The target is a CBS domain-containing protein from Oceanospirillales.

Target sequence: MIGRIRSNSMERAIQAIIQQPVVCVGADDSIESVQQTLDKNRLHCVPVLDAQGGCFGVISAQDLVHFHVLNKNAKAERAWEACSHKVIEVASGASVREVAELMMAHHIHHVLIMEAGDILGIVSSVDIIRHCFDCMNL

Starting binder sequence: MKERVIRKVYEVAKKHGLTVEIYERSSGALVIVAKDGEDPQLAVHVNDKSAVVFPKNPEFTVSV

The predicted pose of the binder on its target:
Amino acid sequence: MIGRIRSNSMERAIQAIIQQPVVCVGADDSIESVQQTLDKNRLHCVPVLDAQGGCFGVISAQDLVHFHVLNKNAKAERAWEACSHKVIEVASGASVREVAELMMAHHIHHVLIMEAGDILGIVSSVDIIRHCFDCMNL
Amino acid sequence: MKERVIRKVYEVAKKHGLTVEIYERSSGALVIVAKDGEDPQLAVHVNDKSAVVFPKNPEFTVSV
Repeated sequence: MIGRIRSNSMERAIQAIIQQPVVCVGADDSIESVQQTLDKNRLHCVPVLDAQGGCFGVISAQDLVHFHVLNKNAKAERAWEACSHKVIEVASGASVREVAELMMAHHIHHVLIMEAGDILGIVSSVDIIRHCFDCMNL
Repeated sequence: MKERVIRKVYEVAKKHGLTVEIYERSSGALVIVAKDGEDPQLAVHVNDKSAVVFPKNPEFTVSV
């Protein structure tokens, strides 16, 4: 089928396109430390973990913009206070197509990829676009 | 343990006129206590084996 993405690319397991290693922050980390982690790793979103490794939420660059608009103290405020708690978790064996459909249905740009109760990574809509573009005959 | 801890969180929220939101995770429930539209005053991540409690102030804490 001319001009469309090959079906193999959309049926690949999402784990095949995850960037490794995953960078996370702790729920008790200061917002200042979170900002430094995002800058150092050139990231726009990170998972927030509690002390037992469970997913508490996610912090995006947009969350930090909102934090600063409210003039909050980045040294005093903690990641658990500022993170987004609505997180969509997806199994590592889910297809690229399934993840893209979830993002569109829920109007979200990131999903958390899980394997055996552990965070395997985080996937963005841009990661999906990059994967599909790389698989095209262009 | 999960149900007992969540019940205690609702009691703390009611005592302080706060609301509770619960987010299910594969790792357990994330229970958030805040005044509507404001930053969390208490967060609890709980499953059948453990609970991790993050109180903004000692008055919001929950014993597990």

All structures and binding effects described here are computed predictions, untested by experiment.

The first trial is A43F, which is predicted to confer diminished binding relative to the starting design. Binder A43, on the third strand, rests against target F56 and W80. Phenylalanine keeps these partners and reaches target H85, but binder D39 loses its salt bridge to target K72, and binder P40 leaves target W80. The ring probably needs more room than this site offers. The starting design remains the running best.

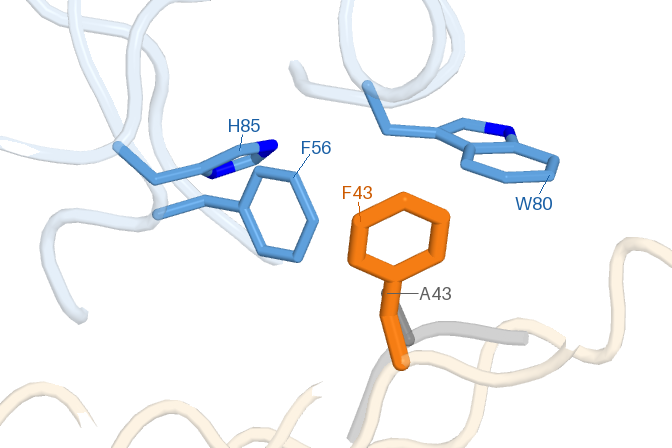
Binder mutation A43F, with the old side chain in gray, the new one in orange, and target F56, W80 and H85 in blue. Dashes in these pictures mark polar contacts in a single prediction; only those that persist from model to model count as bonds in the text.

The S27Q+I32Y variant keeps about the same predicted affinity. Loop residue S27 only grazes the target, whereas glutamine lies against target G54 and M114 and hydrogen-bonds to the backbone of C55 and G117. On the second strand, Y32 meets target H85 as isoleucine did. Losses elsewhere, including the bond from binder R25 to the target F56 backbone, may offset the new contacts. Neither mutation is kept.

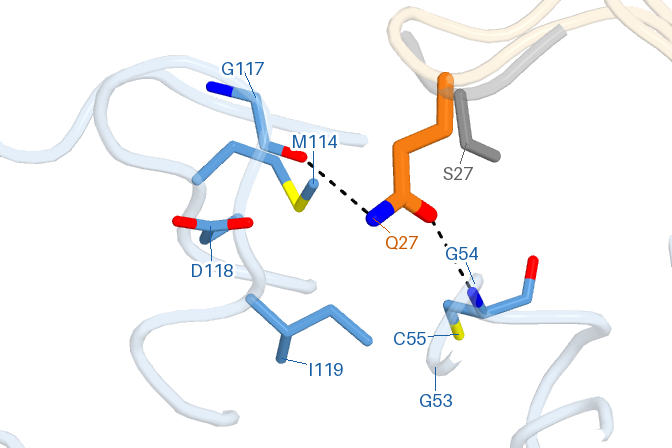
Binder mutation S27Q near target G54, C55, M114 and G117.

I32E in the binder is expected to lower affinity for the target. Glutamate still touches target H85 and even adds a hydrogen bond to it. Since isoleucine and tyrosine both seem acceptable here, a plausible explanation is that this bond does not repay the cost of partly removing a charged group from water. I32 stays.

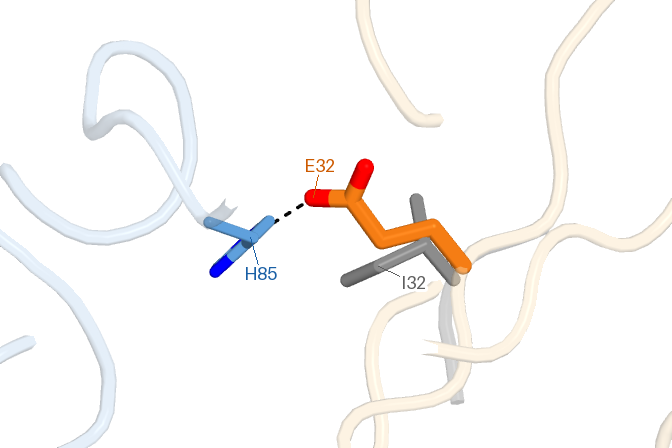
Binder mutation I32E beside target H85.

In the models, S27D appears to boost binding. Serine brushes target G54 and C55, and aspartate has no lasting target contact at all. The difference lies in the binder's second strand, where V31 takes up target F56 and H85 and V33 meets H85, replacing the contacts of binder L30 and I32. The loop mutation may act indirectly, by changing how the following strand sits. The S27D design becomes the running best.

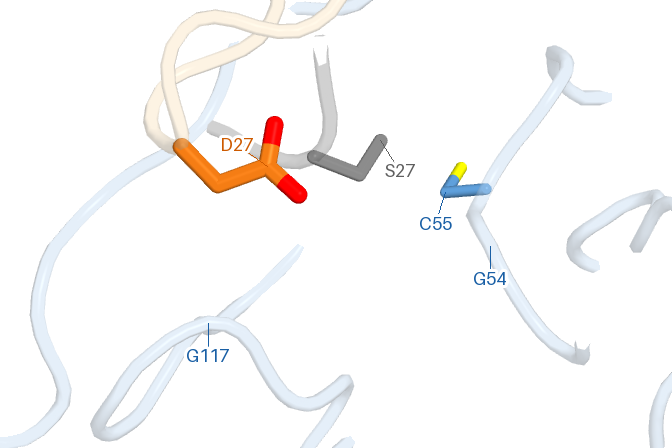
Binder mutation S27D with target G54, C55 and G117.

Judged against the running best, D27E+A43S confers greatly diminished predicted binding. The variant cannot be placed reliably on the target, so its contacts offer no explanation. Serine would bring a hydroxyl against the rings of target F56 and W80, while the longer glutamate might unsettle the binder loop. Either or both could be responsible, and the pair is discarded.

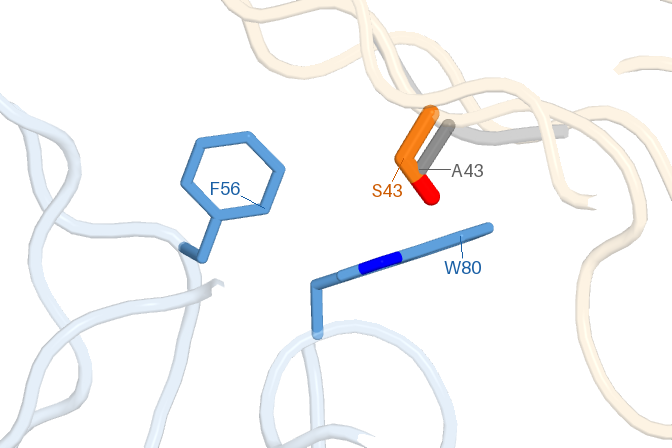
Binder mutation A43S beside target F56 and W80.

The R25Q variant loses much of its predicted affinity. From the binder's first strand, R25 hydrogen-bonds to the backbone of target C55, F56 and H85 and lies against V87. Glutamine retains only the link to C55. Binder S26 also loses its backbone bond to target E89, and the second strand partly reverts to its earlier contacts. Arginine's length and broad guanidinium group probably let it span backbone oxygens that glutamine cannot. R25 is retained.

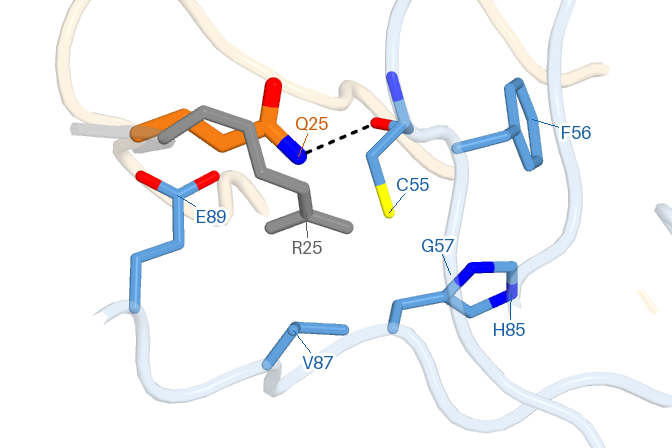
Binder mutation R25Q among target C55, F56, H85, V87 and E89.

P40L in the binder is expected to lower affinity. Proline, on the third strand, touches target W80 and E81, while leucine touches only W80. The lost contact may matter, as may the loss of proline's ring, which restricts the backbone and could help hold this segment in position. The running best is unchanged.

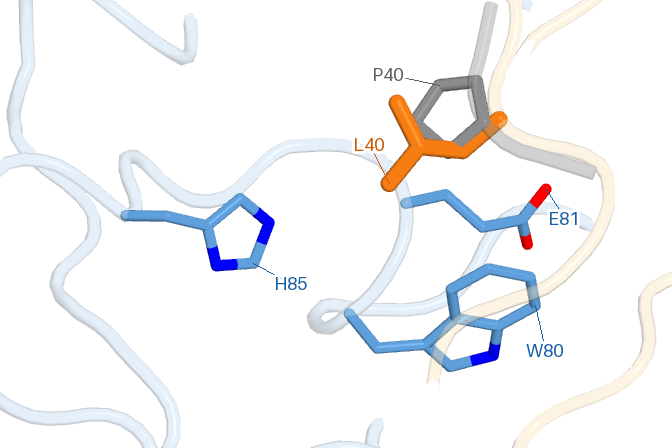
Binder mutation P40L near target W80, E81 and H85.

By prediction, R25L+V52R appears to compromise binding severely, and no dependable bound arrangement emerges. Leucine's side chain cannot reproduce the hydrogen bonds of R25, while arginine on the fourth strand replaces a compact valine beside target D50. The R25Q result makes position 25 the likelier cause, although this trial cannot separate the mutations. Both are dropped.

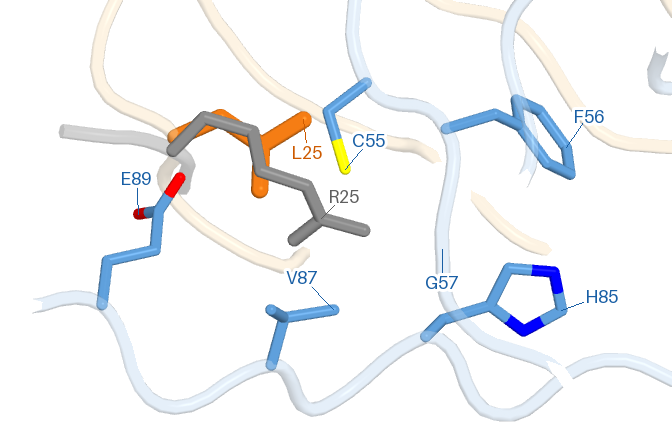
Binder mutation R25L, overlaid on the earlier design's pose, with target C55, F56, H85 and V87.

Compared with the running best, E24P is predicted to confer much weaker binding. Neither residue at this first-strand position makes a steady target contact. Yet binder V31 and V33 leave the target, and L30 and I32 return, reversing the shift seen with S27D. Proline lacks a backbone amide hydrogen and often distorts strands, so it may disturb the sheet that presents the neighboring R25. E24 stays.

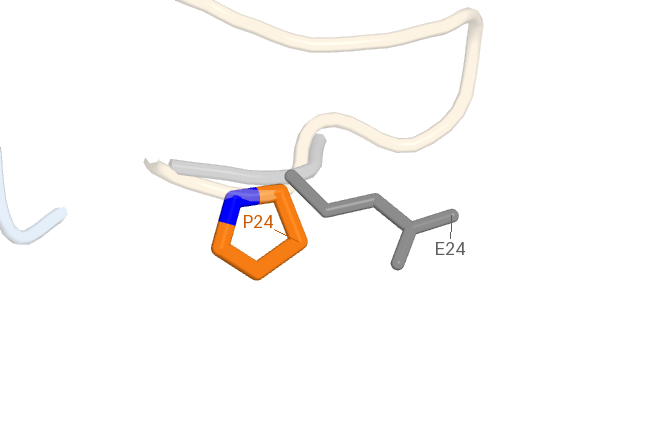
Binder mutation E24P, with no target residue close enough to be drawn.

The H45Y+F54A variant gains predicted affinity. On the third strand, tyrosine preserves histidine's packing against target G54, C55 and F56 but gives up its contact and hydrogen bond with D50. On the fourth, alanine keeps phenylalanine's contacts with target F56 and W80 while withdrawing from A27, D28 and D50. Binder V52 now reaches target F56, and binder K56 settles against target E81.

Removing a bulky, nonpolar ring from beside the target's aspartates may let the sheet fit better, but this trial alone cannot credit either mutation. Both join S27D in the running best.

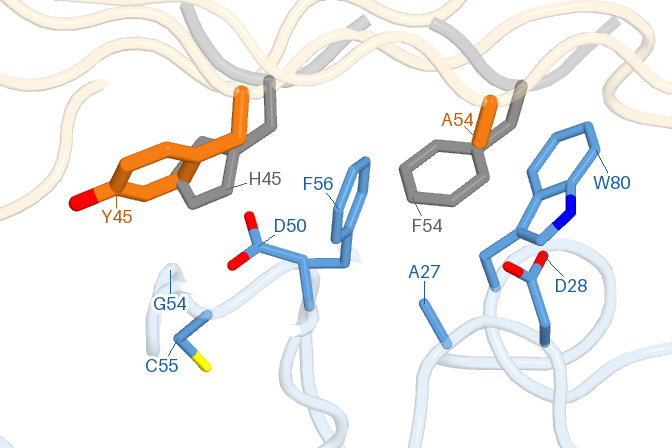
Binder mutations H45Y+F54A with target A27, D28, D50, G54, C55, F56 and W80.

R25Y in the binder is expected to lower affinity sharply. Modeling finds no trustworthy placement for the variant. Tyrosine is large and can form hydrogen bonds, but a hydroxyl on a rigid ring is presumably a poor substitute for arginine's reach to the backbone of target C55, F56 and H85. The mutation is not kept.

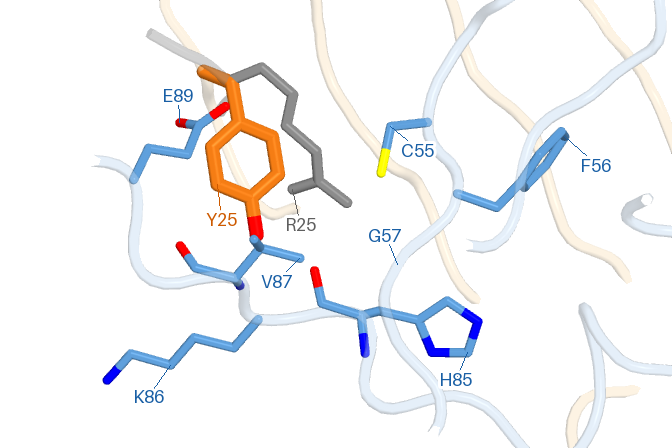
Binder mutation R25Y, overlaid on the earlier design's pose, with target C55, F56, H85 and V87.

As modeled, V33Y appears to compromise binding heavily. Valine on the second strand leans on target H85. Tyrosine keeps that contact, adds a hydrogen bond to it and extends to target W80. However, binder V31 loses target H85, and binder A54 loses target F56. As with A43F, a larger side chain seems to win its own contacts by displacing others. V33 stays.

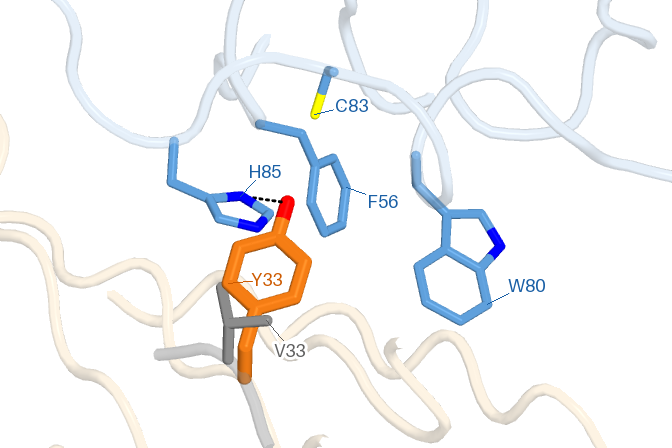
Binder mutation V33Y among target F56, W80, C83 and H85.

Judged against the running best, R25H confers far weaker computed binding, and the bound geometry is too uncertain to interpret. Histidine can donate hydrogen bonds, but it is shorter than arginine and mostly uncharged at neutral pH. It probably cannot bridge the same stretches of target backbone. The running best keeps R25.

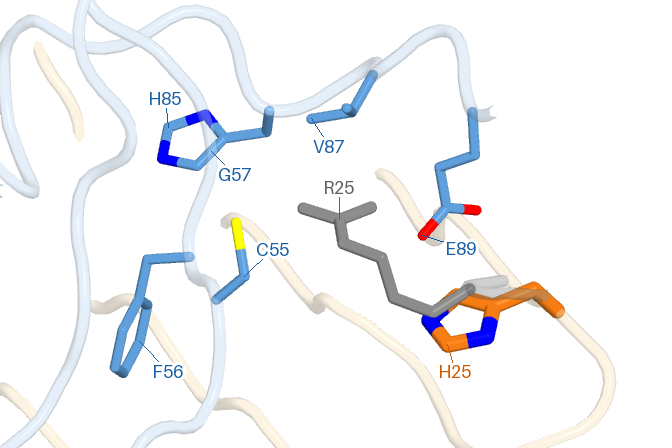
Binder mutation R25H, overlaid on the earlier design's pose, with target C55, F56, H85 and V87.

The Y45H variant keeps its predicted affinity. Histidine covers target G54, C55 and F56 as tyrosine does, without regaining the hydrogen bond to D50, so either flat ring seems to serve. Because this reversion leaves binder A54 in place, it also separates the mutations of H45Y+F54A and points to F54A as the main source of that gain. With no advantage to reverting, Y45 is carried forward.

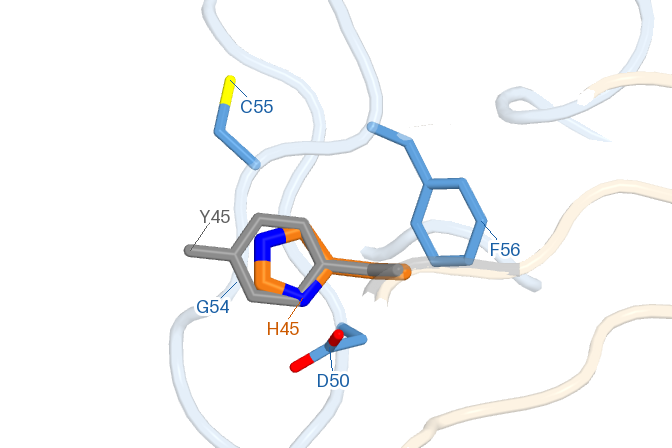
Binder mutation Y45H beside target D50, G54, C55 and F56.

A54K in the binder is expected to raise affinity for the target. Lysine maintains alanine's contacts with target F56 and W80 and adds packing and a salt bridge with D28, although binder P40 slips off target W80. Its flexible hydrocarbon stem can lie along aromatic rings while its charged tip meets the carboxylate. This may explain the order of preference here: phenylalanine brings a nonpolar ring to the acid, alanine avoids it, and lysine complements it. K54 enters the running best.

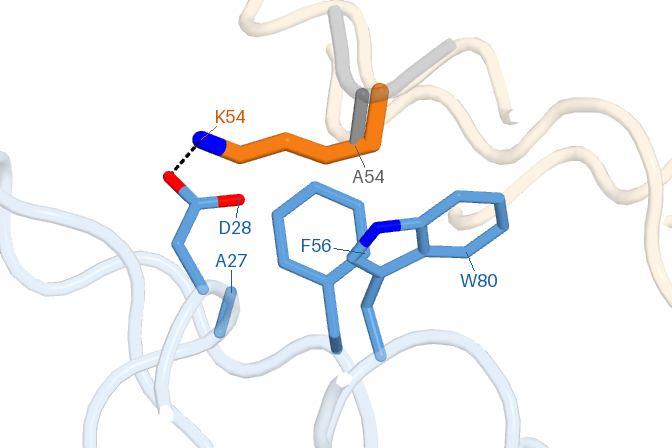
Binder mutation A54K with target A27, D28, F56 and W80.

In the calculations, V52R appears to be neutral. Valine touches target D50 and F56. Arginine forms a salt bridge with D50 but leaves F56, and binder V31 loses target H85, so the gain and losses may cancel. This tolerance also supports R25L as the cause of the earlier R25L+V52R decline, though the surrounding design has since changed. V52 stays.

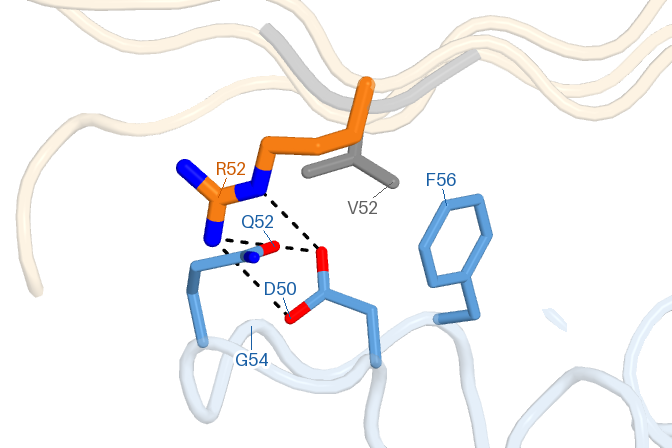
Binder mutation V52R near target D50, Q52, G54 and F56.

Relative to the running best, R25A+D27L is predicted to confer greatly diminished binding, with no reliable model of the complex. Alanine removes the side chain that bonds to the target backbone, and leucine puts a hydrophobic group in the binder loop. The other substitutions at position 25 suggest that losing arginine would suffice, leaving the effect of D27L unknown. Neither is adopted.

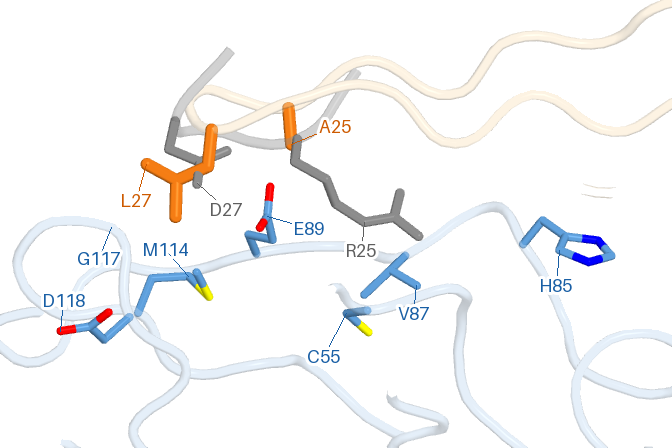
Binder mutations R25A+D27L, overlaid on the earlier design's pose, with target C55, H85, V87, E89, M114 and G117.

The V52A variant retains about the same modeled affinity. Alanine still reaches target D50 and F56, although binder K56 loses its backbone hydrogen bond to target R78. Together with V52R, this suggests that position 52 accepts quite different side chains. The running best does not change.

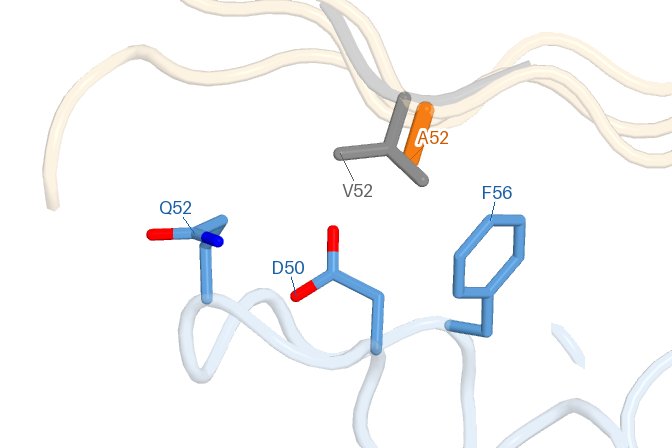
Binder mutation V52A beside target D50, Q52 and F56.

The best design overall carries S27D+H45Y+F54K relative to the start. It is predicted to bind far better than the starting design, and its interface is modeled with confidence.

Final binder sequence: MKERVIRKVYEVAKKHGLTVEIYERSDGALVIVAKDGEDPQLAVYVNDKSAVVKPKNPEFTVSV

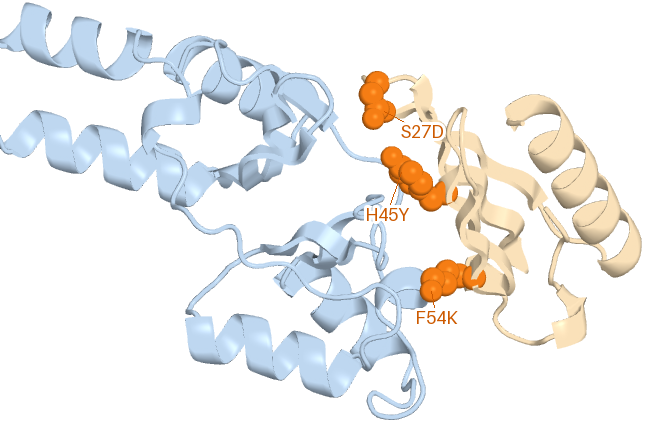
The whole final complex, with the target in pale blue, the binder in pale orange, and side chains that differ from the start as orange spheres.

Against this target, the predictions most consistently favor arginine at binder position 25, hydrogen-bonded to the backbone of target C55, F56 and H85. Every variant lacking it fares much worse. Around target F56, W80 and H85, they favor compact nonpolar side chains, supplied by binder V31, V33, P40 and A43. Position 45 can present either tyrosine or histidine to target G54, C55 and F56, and position 52 is permissive.

Of the residues tried at binder position 54, lysine is preferred, combining aromatic contacts with a salt bridge to target D28. Aspartate is favored at position 27, apparently for an indirect effect on the second strand. The modeled interface also pairs binder Y23 with target H85 and K86, binder S26 with target E89, binder D39 with target K72, and binder K56 with target E77 and E81, though no trial mutates these positions.

The predictions argue against replacing binder R25, placing aromatic bulk at 33 or 43, or introducing glutamate at 32, leucine at 40 or proline at 24. They favor a binder that keeps its arginine anchor, lies close against the target's aromatic patch, and offers a positive charge to target D28 at the edge of that patch.